# Side-chain replacements in a nanobody against a Flavobacteriales lipoprotein

The target was a lipoprotein from Flavobacteriales, possibly a single domain of it. Its site consisted mostly of loops, with a few strand residues.

Target sequence: MKNLITAIAITTLVVSCSKKDAQSTANQSDSTKIVDSINAARTKINDSIKAKNSENNFKDFSGDHKFTYQSQNSSTKTGSVNFKKMGRDDYDVSGSIKSGEISVTIKGSAVVVSPKHLNFTGEITQSISSDNNGKPYTRKGTKTFMSKDGGKTWRLQDMVNGSGFVDYIDIHF

Starting nanobody: QVQLQESGGGLVQAGGSLRLSCAASGSVDSDDPMGWYRQAPGKQREFVAISLERGTKYAGSVKGRFTISRDNAKNTVYLQMNSLEPEDTAVYYCNVNAPPGSYWGQGTQVTVSA

Predicted structure:
């Protein structure tokens, strides 16, 4: 077997200027098809591995969810937040509440790290006339949302607003 | 549903100490925020300190002098106030944030004389 392959190669070399050029062109074309087929198979395998590695360990946050703001003894204000899946338990996050004089925005990224904990990194900005002397107040950095009801409500744990009062910012399922 | 009773206020000389207590009755969970706010005459109510499930926060003006602590078995929050200054003179209010709302006590007067 190995000597036959070596003998074929040696025979190819003896006729090599014309046949090697033609066989080299044919072998190059066949080699290109083989390489393309291998690359296509590797791409398919890599896509399958990427899909499996993107499977969530925890609750799926993908899509639009109800997003609420509530100050002390006031009515709840409602908007929407979108979670765009970027990988395993990993999302790009954007959302807003706009209700009369109240505006709340959220933009950043999030990782679900347990059945009860979501770590958000980015900015949450509120513009509420009774807060921060009417100026925007922004929470920056990494913040935790936590659920105590089996994942139905996820509450921002950085609850103290610009004026030092407790506000609730929640994601609902 | 939740009633709050503050105690421990009074008159003290500058440099002195006081300890405020706030006992909550009704349905308060250990993770419901409880805190202290104050209002001086002619001023708006301002934040002093808060006990959250995962830590405490202080207003910059009281950090290092005041300590909030919480006894979950008694549903009681405390404010230890050291190195008191005349600017600390105010009515001190206890607050708890428990579903479905936010609840306030009637306040306790703290007066710091020069």

Numbering runs sequentially along each chain and follows no antibody scheme. The site included the target loop from Q157 to V166, together with Q72 and K148. All structures and binding effects were computed, and would need experiments to confirm them.

## 1. L52Y/R54E/S102T

In the binder's CDR2, L52 grazed target Q157 and R54 grazed target T144, while S102 in CDR3 hydrogen-bonded to target Q72. With all three replaced, recognition was predicted to improve, and the variant became the best design so far.

Y52 lay against target D158 and V160, E54 against Q157 and the like-charged D158, and T102 against Q72. Binder E53 also gained contact with target Q157. Closer CDR2 packing may have helped, but no single replacement could be credited.

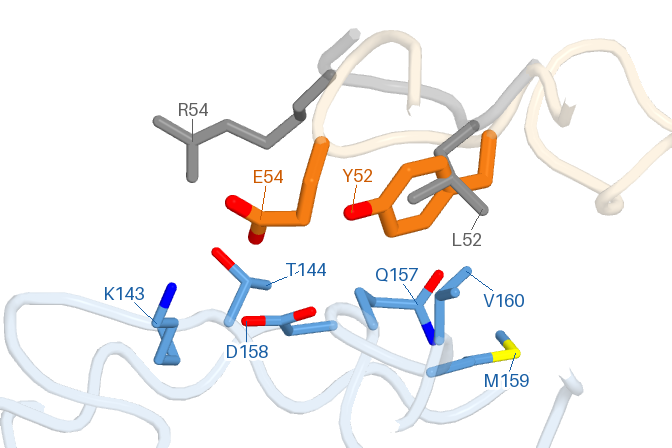
R54E and L52Y, with the old binder overlaid on the new pose, old side chains in gray, new ones in orange and target K143, T144 and Q157 to V160 in blue. Each close-up shows one of several predicted models, with close polar atoms joined by dashes; some don't hold up in repeat predictions, and the text doesn't count them.

## 2. D29H

D29 in CDR1 formed a salt bridge with target K148. Histidine here was likely a setback for predicted binding and was not kept. H29 made no lasting target contact, presumably because a mostly neutral ring lacks a carboxylate's attraction to lysine.

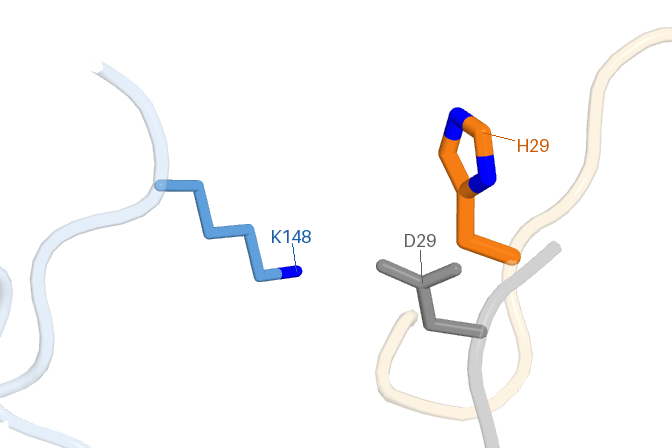
D29H, shown with target K148.

## 3. Y52L/E54D/T102G

Binder Y52 rested against target D158 and V160, E54 against Q157 and D158, and T102 against Q72. The triple replacement yielded a binder predicted to grip far less firmly than the best design so far, and it was discarded.

The complex could not be modelled reliably. All three side chains became smaller, which may have cost packing, but their effects could not be separated.

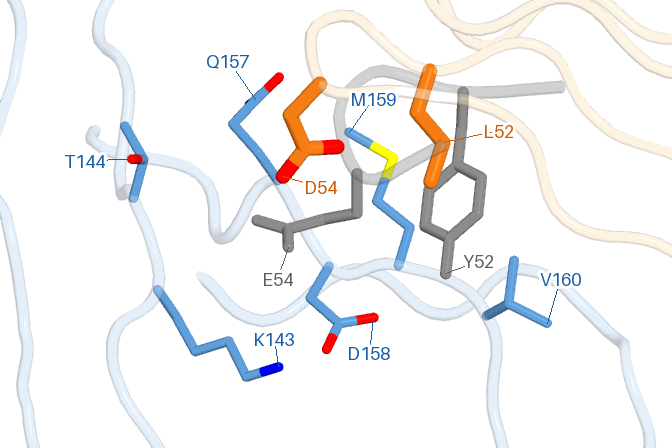
Y52L and E54D, shown with target K143, T144 and Q157 to V160.

## 4. E53A

E53 in CDR2 lay against target Q157. The computed outcome of E53A was a more stable complex, and the replacement was carried forward.

A53 only brushed Q157, while binder E54 gained a salt bridge with target K143. Removing one of two adjacent acids may have eased repulsion near target D158 and let the other settle into place.

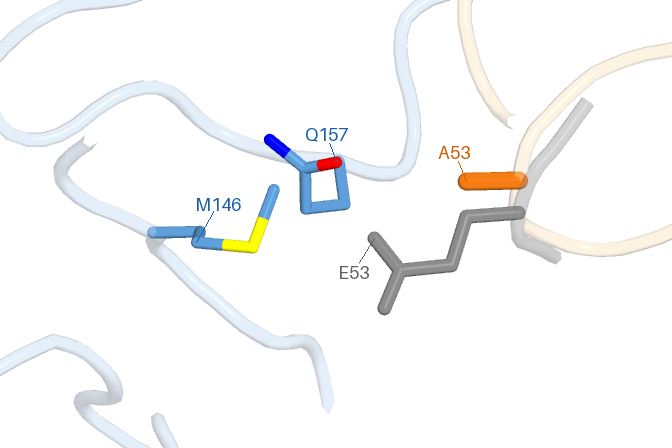
E53A, shown with target M146 and Q157.

## 5. I50Q

I50 in CDR2 sat against target V160. With glutamine in its place, recognition was predicted to deteriorate sharply, so I50 stayed. No dependable binding arrangement emerged. A polar amide was probably a poor partner for valine, which offers no side-chain hydrogen bonds to repay the loss of water.

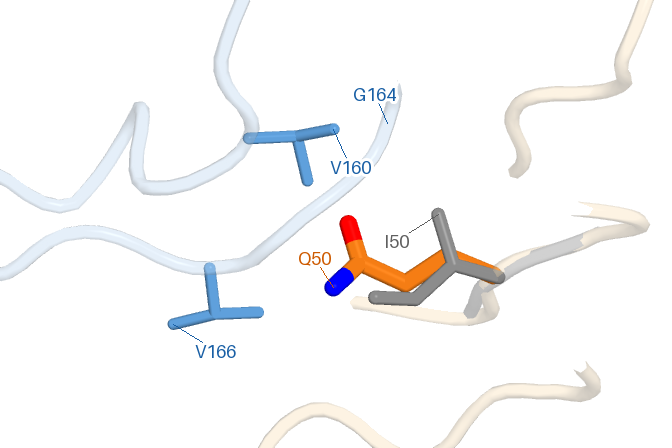
I50Q overlaid on the earlier design's pose, with target V160, G164 and V166.

## 6. N97Y

N97 in CDR3 contacted target V166. The prediction marked N97Y as a likely major setback, and it was dropped.

Y97 touched both Q72 and V166 of the target, but binder E54 lost its bridge to target K143. The bulky ring may have shifted the binder at a spot better suited to a compact side chain.

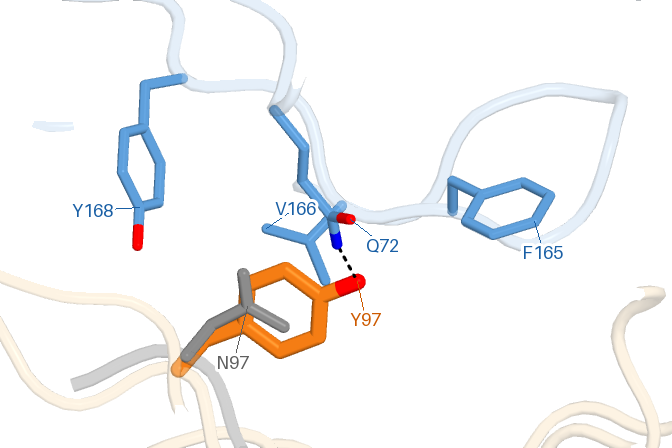
N97Y, shown with target Q72, F165, V166 and Y168.

## 7. E54S

E54 in CDR2 paired with target K143 and lay against Q157 and D158. Serine yielded a binder expected to hold the target less firmly, so E54 was retained.

S54 scarcely reached Q157 and D158 and formed no salt bridge. The lost attraction and packing apparently outweighed any relief from having an acid beside D158.

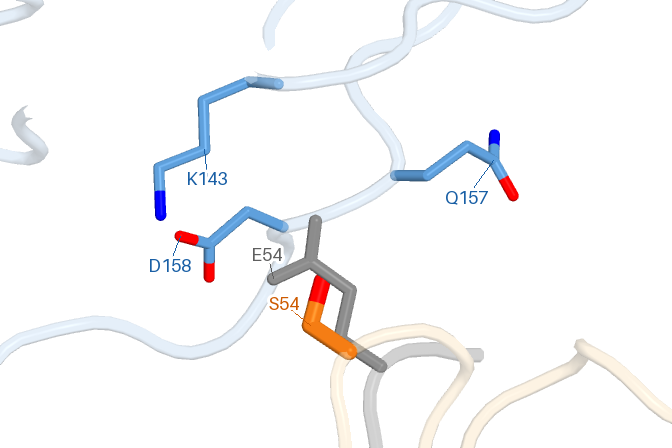
E54S, shown with target K143, Q157 and D158.

## 8. D32Y

D32 in CDR1 formed a salt bridge with target K148. The modelled outcome of D32Y was a greatly destabilized complex, and it was rejected. Y32 made only glancing contact with the lysine, suggesting that aromatic bulk could not stand in for a small, negatively charged group.

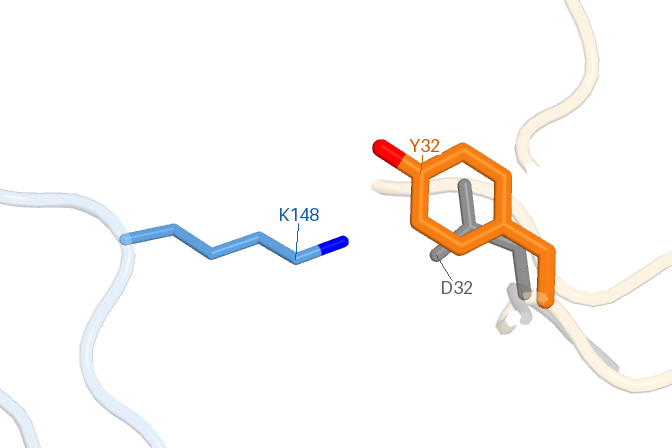
D32Y, shown with target K148.

## 9. E54F

This round returned to binder E54, which bridged to target K143 and touched Q157 and D158. With phenylalanine there, recognition was predicted to deteriorate, and glutamate was kept.

F54 lay against all three target residues but could not form the ion pair. Together with E54S, this suggested that charge mattered here beyond simply filling space.

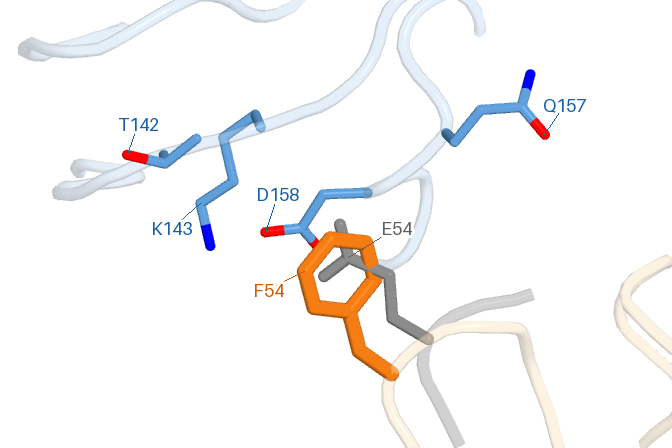
E54F, shown with target T142, K143, Q157 and D158.

## 10. A53D

A53 in CDR2 lightly touched target Q157. Aspartate was likely a large setback for computed binding and was not adopted.

D53 had similarly slight contact with Q157, and binder E54 lost its bridge to target K143. Both acids tried at position 53 thus fared worse than alanine, consistent with excess negative charge disturbing this loop.

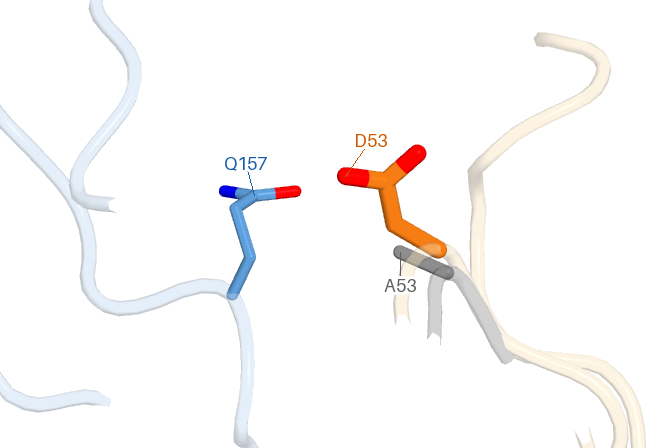
A53D, shown with target Q157.

## 11. D29E

D29 in CDR1 was paired with target K148. D29E yielded a binder predicted to grip about as firmly as the best design so far, which therefore kept D29.

E29 preserved the salt bridge, so charge seemed to matter more than length. The bridge from binder E54 to target K143 disappeared at no evident cost, a caution against blaming other outcomes on its loss alone.

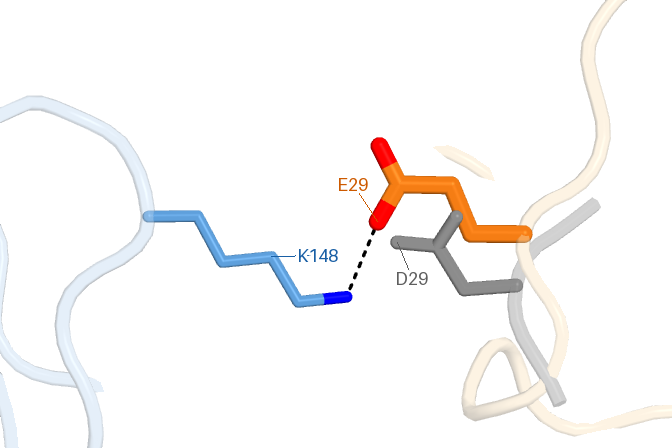
D29E, shown with target K148.

## 12. P33Y

P33 in CDR1 nestled against target M159 and V166. The predicted outcome of P33Y was strong destabilization, and proline stayed. The variant could not be placed on the target with confidence. Tyrosine may have been too large for this nonpolar patch, or the loop may have needed proline's rigidity.

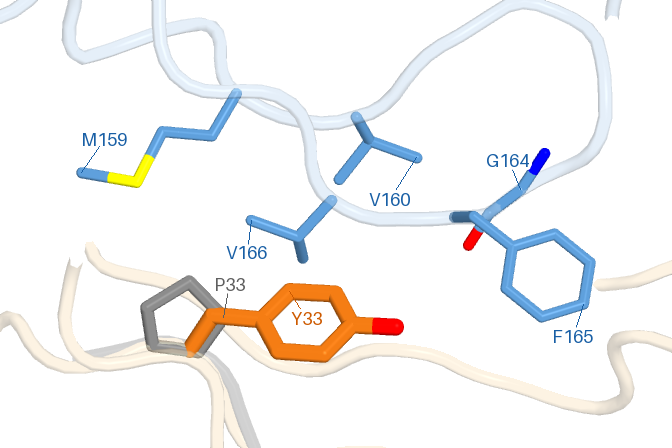
P33Y overlaid on the earlier design's pose, with target M159, V160 and G164 to V166.

## 13. P33N

The same binder proline, in contact with target M159 and V166, was next replaced by asparagine. Recognition was expected to deteriorate severely, and the variant was set aside.

Its placement was again uncertain. Because a small polar residue also fared badly, bulk alone seemed an insufficient explanation, and proline's compact nonpolar ring or backbone constraint probably mattered.

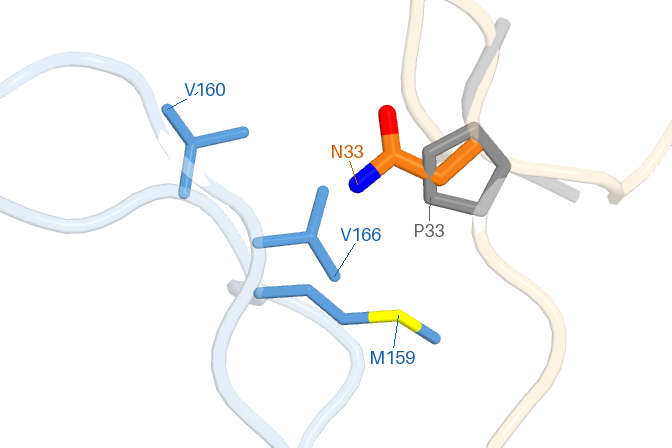
P33N overlaid on the earlier design's pose, with target M159, V160 and V166.

## 14. Y52M

Y52 in CDR2 leaned on target V160. In the prediction, Y52M was likely a substantial setback, so tyrosine remained.

M52 still contacted V160. Binder K57 gained a salt bridge with target D158, while binder E54 lost both its packing against D158 and its bridge to target K143. The rigid ring may have organized CDR2 in a way that flexible methionine could not, although the contacts did not fully explain so large an effect.

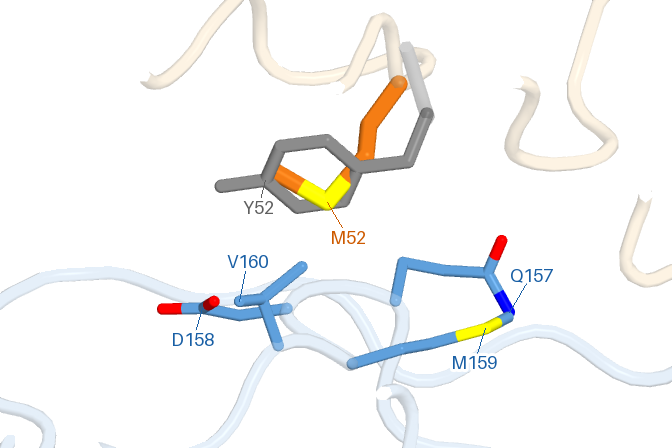
Y52M, shown with target Q157, D158, M159 and V160.

## 15. P99F

P99 in CDR3 had no persistent contact with the target. The computed outcome of P99F was a much more stable complex, and the replacement was kept.

F99 settled against target K148, D149, T153 and R155. The backbones of binder P100 and G101 gained hydrogen bonds to target R155 and Y168, respectively, and binder A53 made fuller contact with target Q157. The ring probably covered unused surface, since lysine and arginine both pack well against aromatics. Removing proline may also have freed the loop to form its backbone bonds.

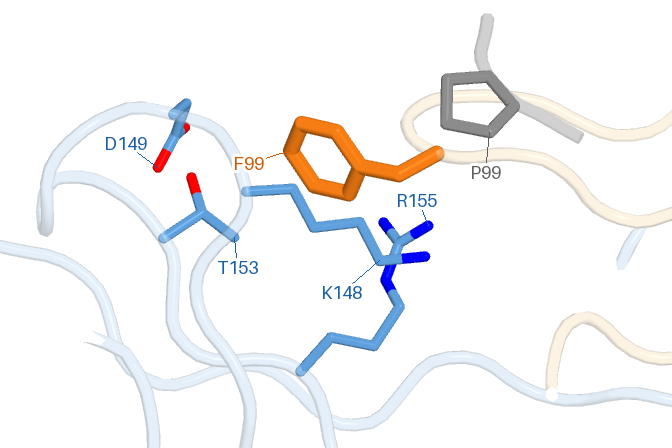
P99F, shown with target K148, D149, T153 and R155.

## The final design and the target's preferences

The best design overall carried L52Y/E53A/R54E/P99F/S102T. It was predicted to bind far better than the starting nanobody, through a confidently modelled interface.

Final nanobody: QVQLQESGGGLVQAGGSLRLSCAASGSVDSDDPMGWYRQAPGKQREFVAISYAEGTKYAGSVKGRFTISRDNAKNTVYLQMNSLEPEDTAVYYCNVNAFPGTYWGQGTQVTVSA

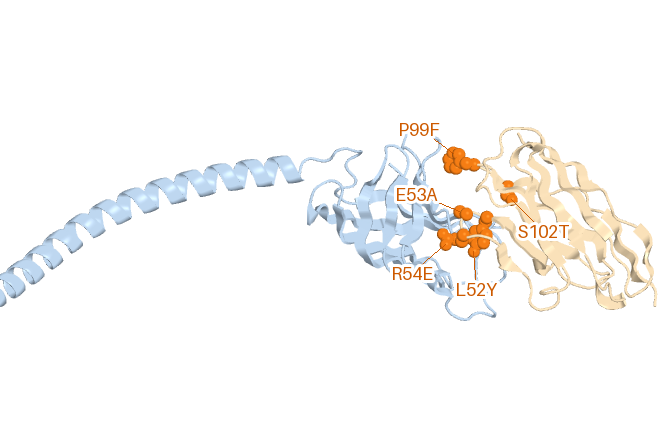
The final complex, with the target in pale blue, the binder in pale orange and side chains that differ from the start as orange spheres.

The predictions favored a nonpolar center on the target loop, with binder P33 against M159 and V166, and binder I50 and aromatic Y52 against V160. Framework Y37 and F47 also met the target at G164 and F165, but were never varied. Around this center, the predictions favored acids facing lysines: binder positions 29 and 32 for target K148, and glutamate at 54 for target K143.

In CDR3, they favored phenylalanine at 99, beside target K148 and R155, and compact polar N97, which hydrogen-bonded to target Q72 and Y168. Binder N95 and T102 also hydrogen-bonded to Q72, although neither was tested alone.

The changes to avoid, by these predictions, were replacing P33, removing the acids at 29, 32 or 54, and introducing a polar amide at 50, methionine at 52, an acid at 53 or a bulky ring at 97.